Antibody variants against a dioxygenase ferredoxin subunit

The surface covered by this antibody Fv combines glutamate-rich strands with loops bearing histidine, proline and leucine. It belongs to the ferredoxin subunit of the bifunctional 3-phenylpropionate/cinnamic acid dioxygenase. All structures and binding outcomes here are computed, not measured.

Target sequence: MGKIKVLNIDDLDNNQSKVINVEDKEIAVFNVDGEFFAIDDKCSHADESLSEGEVYDCKVECPAHGAEFDLKTGEALTPPASKGVTCYKTTTDENSIYIEVEKDA

Starting Fv: VH: QVQLQQSGPRLVRPSQTLSLTCAISGDSLSSTKTFWSWIRQSPSRGLEWLGRTFYFGSWKNDYAVSVKSRITVNPDTSRNQFTLQLNSVTPEDTALYYCARSTVSEDGGYRGFDYWGQGTLVTVSS VL: QSALTQPASVSGSPGQSITISCTGTSSDIGRFNIVSWYQQHPDKAPKVLLYEVKKAPSGVSSRFSGSKSGNTASLTISGLQAEDQADYHCSSYRSRSQWVFGGGTKLTVL

A model of the two together, with the target as the first chain:
Amino acid sequence: MGKIKVLNIDDLDNNQSKVINVEDKEIAVFNVDGEFFAIDDKCSHADESLSEGEVYDCKVECPAHGAEFDLKTGEALTPPASKGVTCYKTTTDENSIYIEVEKDA
Amino acid sequence: QVQLQQSGPRLVRPSQTLSLTCAISGDSLSSTKTFWSWIRQSPSRGLEWLGRTFYFGSWKNDYAVSVKSRITVNPDTSRNQFTLQLNSVTPEDTALYYCARSTVSEDGGYRGFDYWGQGTLVTVSS
Amino acid sequence: QSALTQPASVSGSPGQSITISCTGTSSDIGRFNIVSWYQQHPDKAPKVLLYEVKKAPSGVSSRFSGSKSGNTASLTISGLQAEDQADYHCSSYRSRSQWVFGGGTKLTVL
């Protein structure tokens, strides 16, 4: 498990999100009032981008049918999603946002 | 056949709590992809969704922003019913209250409110 | 104020077609295809006519049809009949687990 720099802090404004690629995974990174969260970008229910979803109360709403996911855990909070998405630990220094990616075999 | 049967007092004094019950037959309160809502109707505001309860790994609630600070919707699985509690009522809460079911299909489509209770006219006055 | 705007009343003669509009913002109706229509006769609970913009439950007449373009959904009733005289409500999923209704439309036949 290692820290990977994914963005400069200045690249991700408050209440914005970006999709990044890490080891062939598309990961959505969210800035929520100065706190950063990272989850898989692909909704577990539909082939839609969670980075394009509305964010509120530390949740993101999938654009397809409004399934909600917790940004802190990746858990599905409402139907129609039945399972969550992977959540990645984020850290920052003065200039950069990092995520921790666990290697699968 | 799904039926929703409402009960509860029809007169509530200002500042008190409005409480209503919706008993379900022909379906289970904990059915997957199923939501149990309270909706009210008044001449000035028309139909107004108030909130819901549903089972999704655990019991969950969503409430309308306009009443979020005052509302609770509780499941009672042993009686196959759910309740509305609306605190600190004012005369503006006078309305015809309905409970209603809605569902989500396997493909994720929302099917609207397909079964409604009979309605309970609740008057808030001193 | 209702989040979705419907005309207060519409009227038509038996055999004609009428259309009821339902308009809101992008967030209130435009983002999703989760629009339902309800018919309500006096002193009765609403009855769902259409869901997902244009789908009908079993037992609902094919005279009721629906469409949506941008932020406006429409209910069309063809071959108008006396029993169609009722109030009609639209609803939509607004994001953030919120549901909204239109203000309702009174349909008068003749």
């Amino acid at each position: 498990m290692g820290k990977i720099k994914v963005l400069n802090i200045d690249d991700l404004d408050n209440n914005q999100s970006k999709v990044i690629n890490v080891e062939d995974k598309e990961i959505a990174v969210f800035n929520v009032d100065g706190e950063f969260f990272a989850i898989d970008d692909k909704c577990s229910h539909a082939d839609e981008s969670l980075s394009e979803g509305e964010v509120y109360d530390c949740k993101v709403e999938c654009p397809a049918h409004g399934a909600e996911f917790d940004l802190k855990t990746g858990e599905a909070l409402t139907p129609p999603a039945s399972k969550g998405v992977t959540c990645y630990k984020t850290t920052t220094d003065e200039n950069s946002i990092y995520i921790e990616v666990e290697k699968d075999a | 056949q799904v039926q929703l049967q409402q009960s509860g007092p029809r007169l509530v004094r200002p500042s008190q709590t409005l409480s209503l019950t919706c008993a379900i037959s022909g379906d289970s309160l904990s059915s997957t992809k199923t939501f149990w809502s309270w909706i009210r109707q008044s001449p000035s505001r028309g139909l107004e969704w108030l909130g819901r309860t549903f089972y999704f790994g655990s019991w969950k609630n969503d409430y309308a922003v306009s009443v979020k600070s005052r509302i609770t919707v509780n499941p009672d699985t042993s009686r196959n019913q759910f309740t509305l509690q609306l605190n600190s009522v004012t005369p503006e809460d006078t309305a015809l209250y309905y409970c209603a079911r809605s569902t989500v299909s396997e493909d994720g489509g929302y099917r609207g409110f397909d079964y409604w209770g009979q309605g309970t006219l609740v008057t808030v006055s001193s | 104020q209702s989040a979705l705007t419907q005309p207060a009343s519409v009227s038509g003669s038996p055999g004609q077609s009428i259309t009821i509009s339902c308009t809101g913002t992008s967030s209130d109706i435009g983002r999703f295809n989760i629009v339902s229509w309800y018919q309500q006769h006096p002193d009765k609970a609403p009855k769902v006519l259409l869901y997902e913009v244009k789908k009908a439950p079993s037992g609902v007449s094919s005279r009721f049809s629906g469409s949506k373009s941008g932020n406006t959904a429409s209910l069309t009733i063809s071959g108008l009949q006396a029993e169609d005289q009722a109030d009609y409500h639209c609803s939509s999923y607004r994001s953030r687990s919120q549901w909204v209704f239109g203000g309702g439309t009174k349909l008068t036949v003749l």

H: and L: mark the binder's heavy and light chains, and unprefixed residues belong to the target. Numbering runs sequentially along each chain. Each variant is built on and compared with the template, the best design so far.

Q: Is predicted binding tighter or looser after L:Tyr93→Asp?

A: Looser. In CDR-L3, the tyrosine lies against Glu61 and hydrogen-bonds to it. The aspartate cannot be placed reliably, but trading a ring for a negative charge beside a glutamate is a plausible cause.

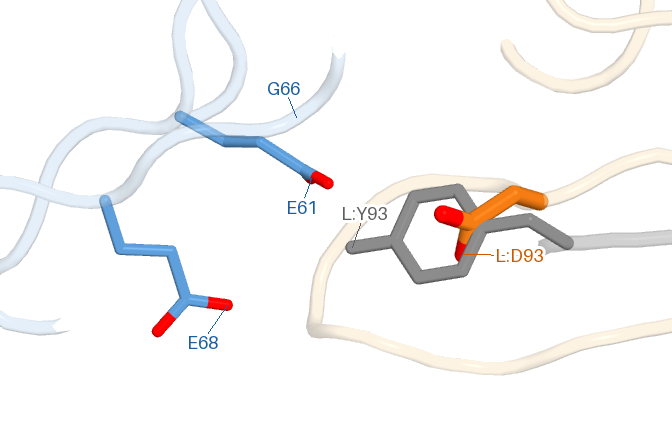
L:Tyr93→Asp near Glu61, Gly66 and Glu68, with the old side chain gray, the new one orange and target residues blue. Dashes in these pictures mark polar contacts in a single prediction; the text counts only contacts that most of the models share.

Q: Rank L:Phe32→Thr against the template: which is predicted to bind more strongly?

A: The template. This CDR-L1 ring covers the target stretch from Pro63 to Gly66. Threonine, probably too short to span it, makes no lasting contact, and H:Phe54 also loses touch with Thr78.

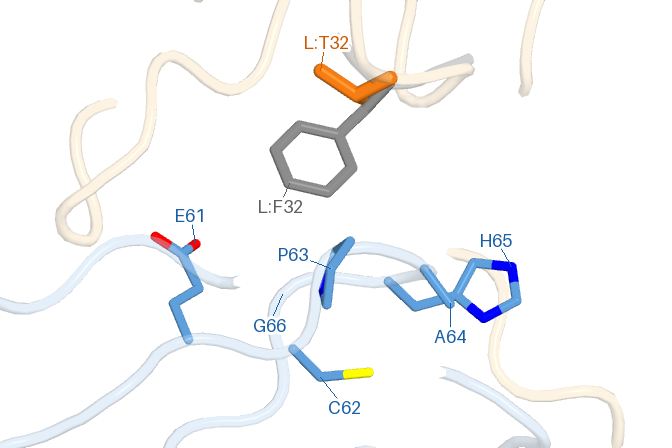
L:Phe32→Thr beside target residues Glu61 to Gly66.

Q: Would H:Phe56→Leu tighten or loosen the modelled grip on the target?

A: Tighten it, so this variant becomes the template. The CDR-H2 phenylalanine touches Ala76, Leu77, Thr78, Pro79 and Ala81. Leucine keeps the first three and exchanges the others for Ser82, while H:Lys60 settles against Leu77. A smaller, branched hydrophobic group may fit this loop more comfortably.

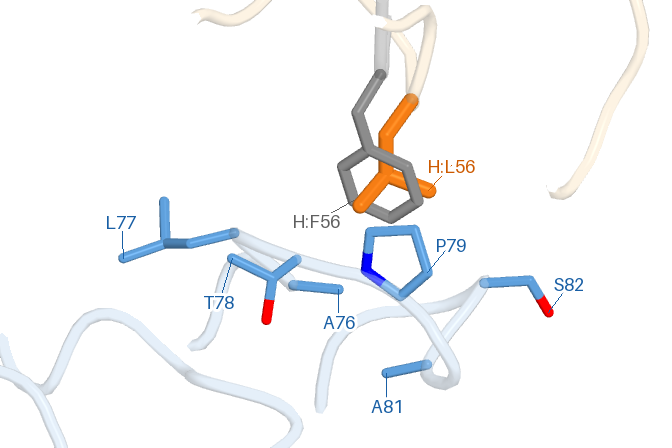
H:Phe56→Leu beside the target's Ala76, Leu77, Thr78 and Ser82.

Q: Is H:Lys60→His + L:Arg96→Tyr a predicted upgrade for binding?

A: No, it is a large downgrade. In the template, H:Lys60 of CDR-H2 forms a salt bridge with Glu75, and L:Arg96 of CDR-L3 forms one with Glu54 while resting on Tyr56. Neither replacement is positioned with confidence. Removing positive charges from an acidic interface probably hurts, though the two effects cannot be separated.

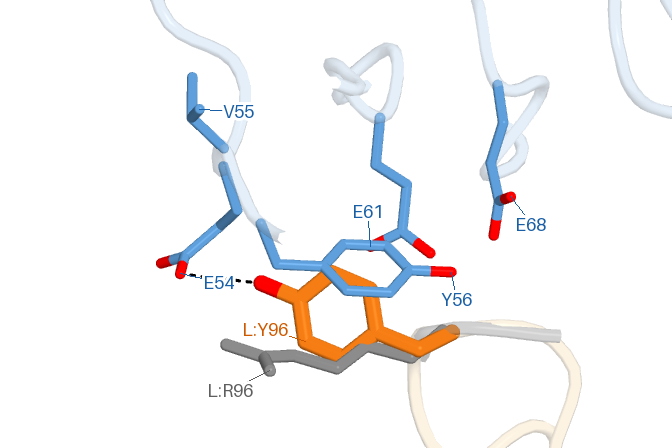
L:Arg96→Tyr near the target's Glu54, Tyr56 and Glu61.

Q: How should H:Leu56→Thr + L:Ser97→Asn rank against the template in computed binding?

A: Below it. Threonine gives up leucine's contacts and touches only Pro79, while H:Lys60 trades its packing against Leu77 for a hydrogen bond to that residue's backbone. In CDR-L3, asparagine keeps serine's hydrogen bond to Glu68 and adds one to Tyr56. Lost hydrophobic contact may outweigh the new bonds, but neither edit is tested alone.

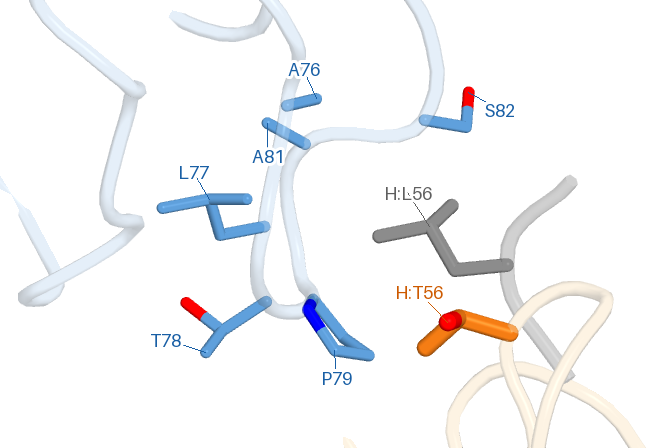
H:Leu56→Thr beside the target's Ala76, Leu77, Thr78 and Pro79.

Q: Is H:Leu29→Ile beneficial, detrimental or neutral for predicted binding?

A: Essentially neutral, and the template stays. Neither side chain at this CDR-H1 position holds a contact with the target, so swapping isomers presumably changes little at the interface.

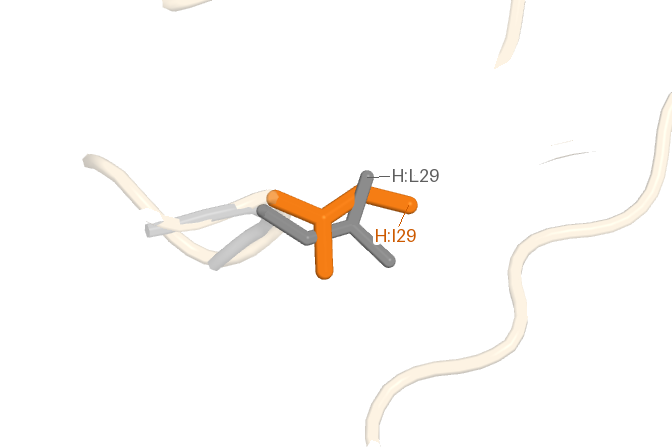
H:Leu29→Ile, with no target residue near enough to be drawn.

Q: Should tighter or looser binding be expected after L:Arg31→Lys + L:Tyr93→Phe?

A: Tighter, and both edits join the template. In CDR-L1, arginine pairs only with Glu54, whereas lysine forms salt bridges with both Glu54 and Glu61. Phenylalanine lacks the hydroxyl that bonds tyrosine to Glu61 and rests on Gly66 instead. Glu61 thus exchanges a neutral partner for a charged one, which may explain the gain, although the credit belongs to the pair.

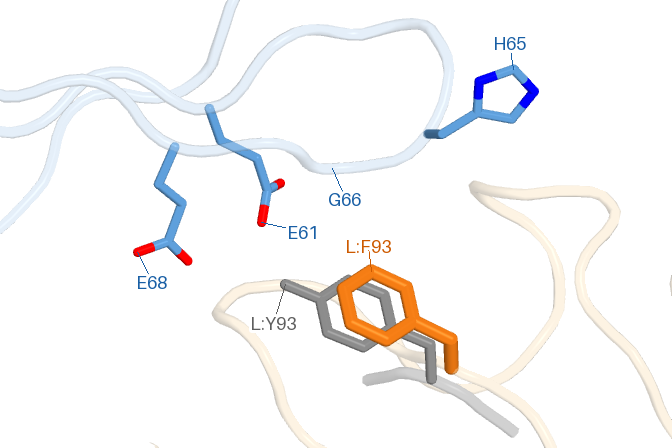
L:Tyr93→Phe near the target's Glu61, His65, Gly66 and Glu68.

Q: Which appears to bind more strongly in the model, H:Gly108→Gln or the template?

A: The template. The backbone of this CDR-H3 glycine hydrogen-bonds to His45 and His65. Glutamine bonds to the His45 backbone and leans on His45 and Pro80, but the His65 bond disappears, as does the contact of H:Arg52 with Pro79. A side chain here may keep the binder's backbone from approaching both histidines.

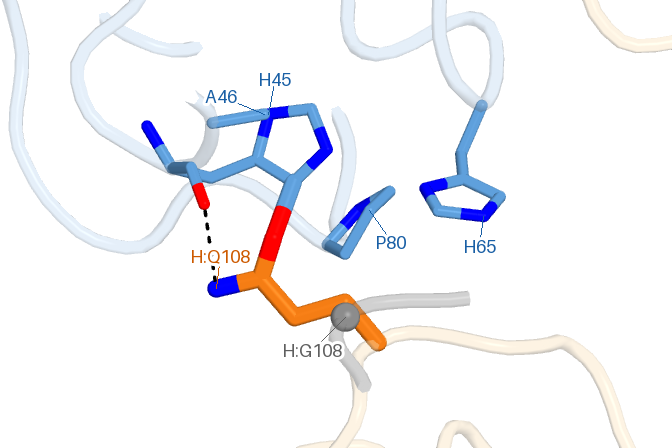
H:Gly108→Gln among the target's His45, His65 and Pro80.

Q: Would L:Ser95→Glu be expected to tighten or loosen the grip?

A: Loosen it, by a wide margin. The CDR-L3 serine hydrogen-bonds to Glu54 and Glu61. Glutamate puts a negative charge beside both, and L:Lys31 loses its salt bridge to Glu54. Repulsion is the likely cause, and heavy-chain contacts with Pro79 and Ser82 also slip.

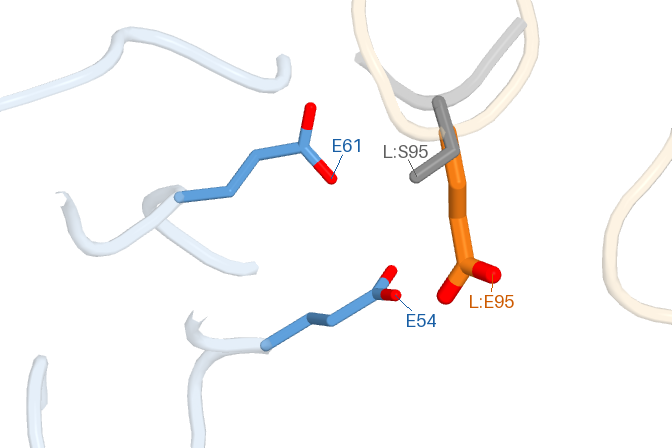
L:Ser95→Glu beside the target's Glu54 and Glu61.

Q: Is L:Arg96→Met an upgrade in computed binding?

A: No, it is a steep downgrade. Methionine preserves the packing against Tyr56 and the backbone hydrogen bond to Glu61, and adds a backbone bond to Tyr56, but the Glu54 salt bridge is gone. Heavy-chain contacts with His65 and Pro79 are lost too. This suggests that a long side chain without the charge is not enough.

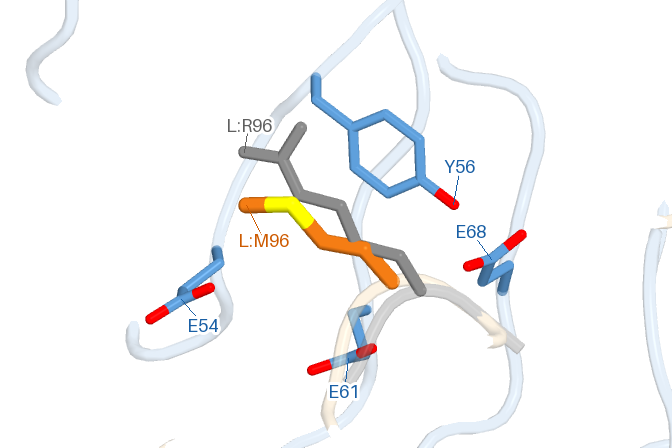
L:Arg96→Met near the target's Glu54, Tyr56 and Glu61.

Q: Where should H:Leu56→Gln + L:Arg96→His rank in predicted binding?

A: Below the template. Glutamine replaces leucine's contacts with a touch on Pro79 and hydrogen bonds to the backbones of Ala76 and Ala81. Histidine still meets Tyr56 and Glu61, but offers Glu54 a hydrogen bond in place of a salt bridge. The lost hydrophobic fit, the lost charge or both could be responsible.

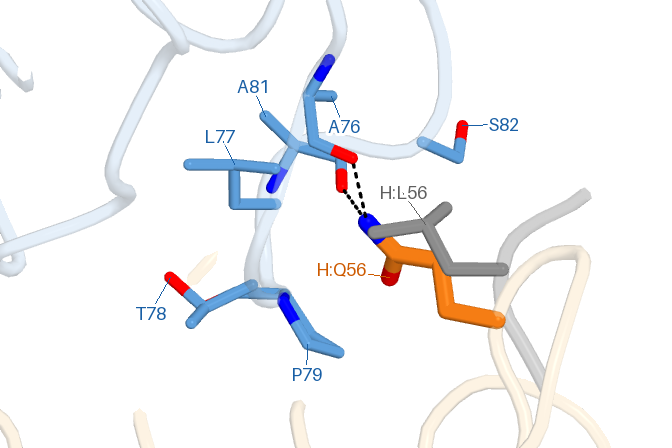
H:Leu56→Gln beside the target's Ala76, Pro79 and Ala81.

Q: As far as modelled binding goes, does H:Lys60→Arg help, harm or do neither?

A: Neither, really, so the template keeps lysine. Arginine reproduces both the salt bridge to Glu75 and the contact with Leu77. Either long, positive side chain seems to serve.

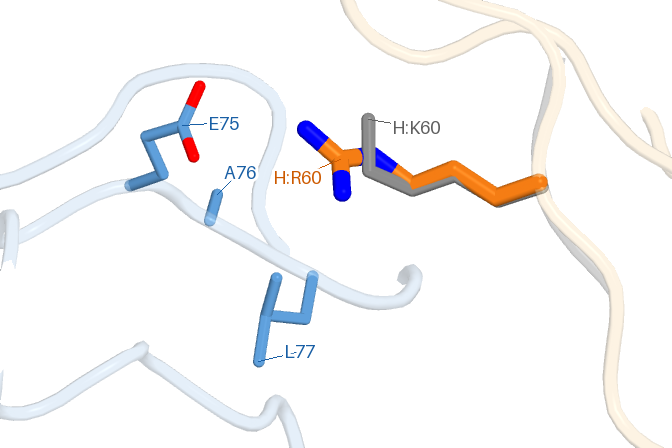
H:Lys60→Arg near the target's Glu75, Ala76 and Leu77.

Q: Is computed binding tighter or looser after H:Lys60→Ser + H:Gly112→Ala?

A: Looser. Serine reaches neither Glu75 nor Leu77, and H:112 in CDR-H3 has no stable target contact before or after. Elsewhere, the framework's H:Asp62 comes near the like-charged Glu68, while H:Arg52 and H:Tyr110 stop packing against Pro79. The missing salt bridge is a likely contributor, though the alanine could act indirectly.

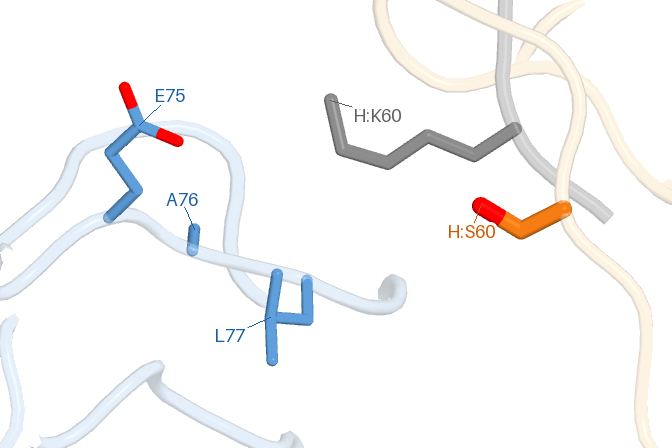
H:Lys60→Ser near the target's Glu75, Ala76 and Leu77.

Q: Rank H:Gly108→Met + H:Gly109→His against the template: which is the stronger predicted binder?

A: The template. Methionine lies against His45 and Pro80 but forfeits glycine's backbone bonds to His45 and His65. Its CDR-H3 neighbour H:Gly109 only grazes His65 and Pro80, and histidine there finds no steady partner. Some contacts with Pro79 and Pro63 also vanish, so the added bulk may unseat the loop.

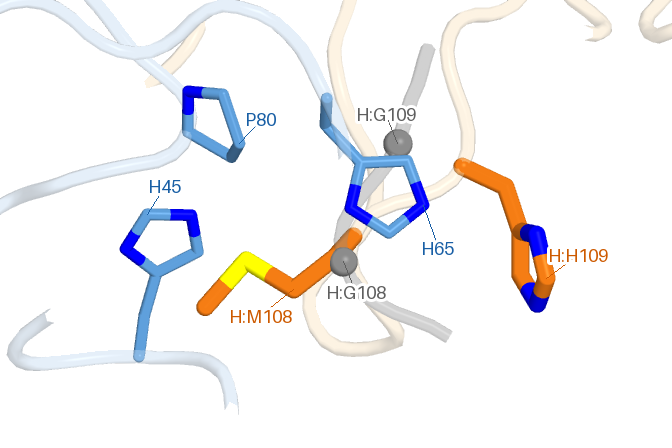
H:Gly108→Met + H:Gly109→His near the target's His45, His65 and Pro80.

Q: Would L:Phe32→Ile tighten or loosen the predicted grip?

A: Loosen it greatly. In this template the ring spans Glu61 as well as Pro63 to Gly66. Isoleucine's placement is uncertain, so its contacts offer no explanation. Taken with the threonine variant, the result suggests a need for a broad, flat ring that hydrophobicity alone does not meet.

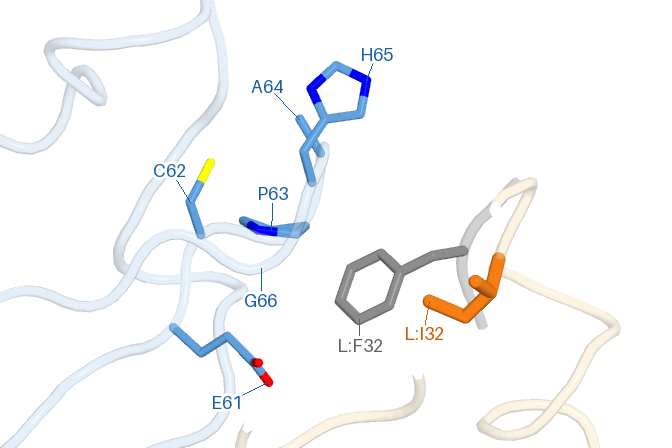
L:Phe32→Ile beside target residues Glu61 to Gly66.

Q: Is H:Phe35→Val an upgrade in modelled binding?

A: Yes, and it is carried forward. The CDR-H1 phenylalanine rests on Pro79, whereas valine only brushes it, and H:Arg52 loses its contact with the same proline. The contacts do not explain this gain.

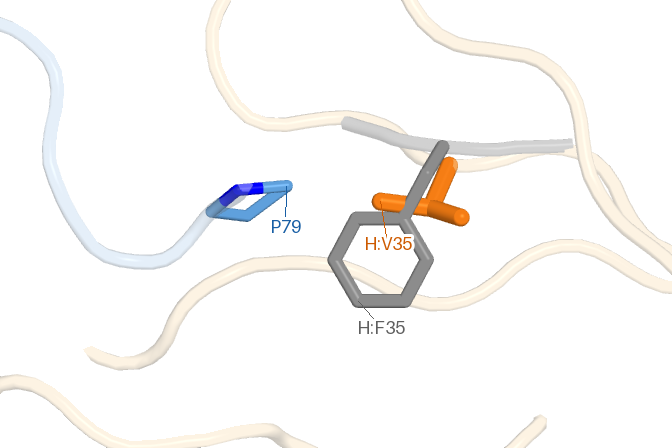
H:Phe35→Val beside the target's Pro79.

The best design overall carries H:Phe35→Val + H:Phe56→Leu + L:Arg31→Lys + L:Tyr93→Phe. It is predicted to bind far better than the start, with moderate confidence in the modelled interface.

Its sequence: VH: QVQLQQSGPRLVRPSQTLSLTCAISGDSLSSTKTVWSWIRQSPSRGLEWLGRTFYLGSWKNDYAVSVKSRITVNPDTSRNQFTLQLNSVTPEDTALYYCARSTVSEDGGYRGFDYWGQGTLVTVSS VL: QSALTQPASVSGSPGQSITISCTGTSSDIGKFNIVSWYQQHPDKAPKVLLYEVKKAPSGVSSRFSGSKSGNTASLTISGLQAEDQADYHCSSFRSRSQWVFGGGTKLTVL

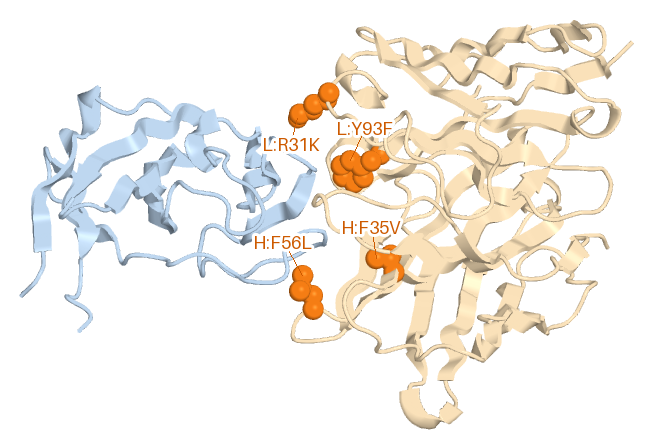
The final complex, with the target pale blue, the binder pale orange and side chains that differ from the start as orange spheres.

Opposite this target's glutamates, the predictions favor positive charges and hydrogen-bond donors: arginine at L:96 for Glu54, serine at L:95 for Glu54 and Glu61, and lysine or arginine at H:60 for Glu75. Lysine at L:31 and phenylalanine at L:93 are favored as a pair. Over the loops, they favor phenylalanine at L:32 across Pro63 to Gly66, leucine at H:56 against Ala76 to Thr78, valine over phenylalanine at H:35, and glycine at H:108, whose backbone reaches His45 and His65.

The same predictions argue against acidic side chains at L:93 or L:95, removing the charge at L:96, shrinking L:32 and adding bulk at H:108. Polar residues at H:56 and shorter ones at H:60 also look unfavorable, though they appear only alongside other edits.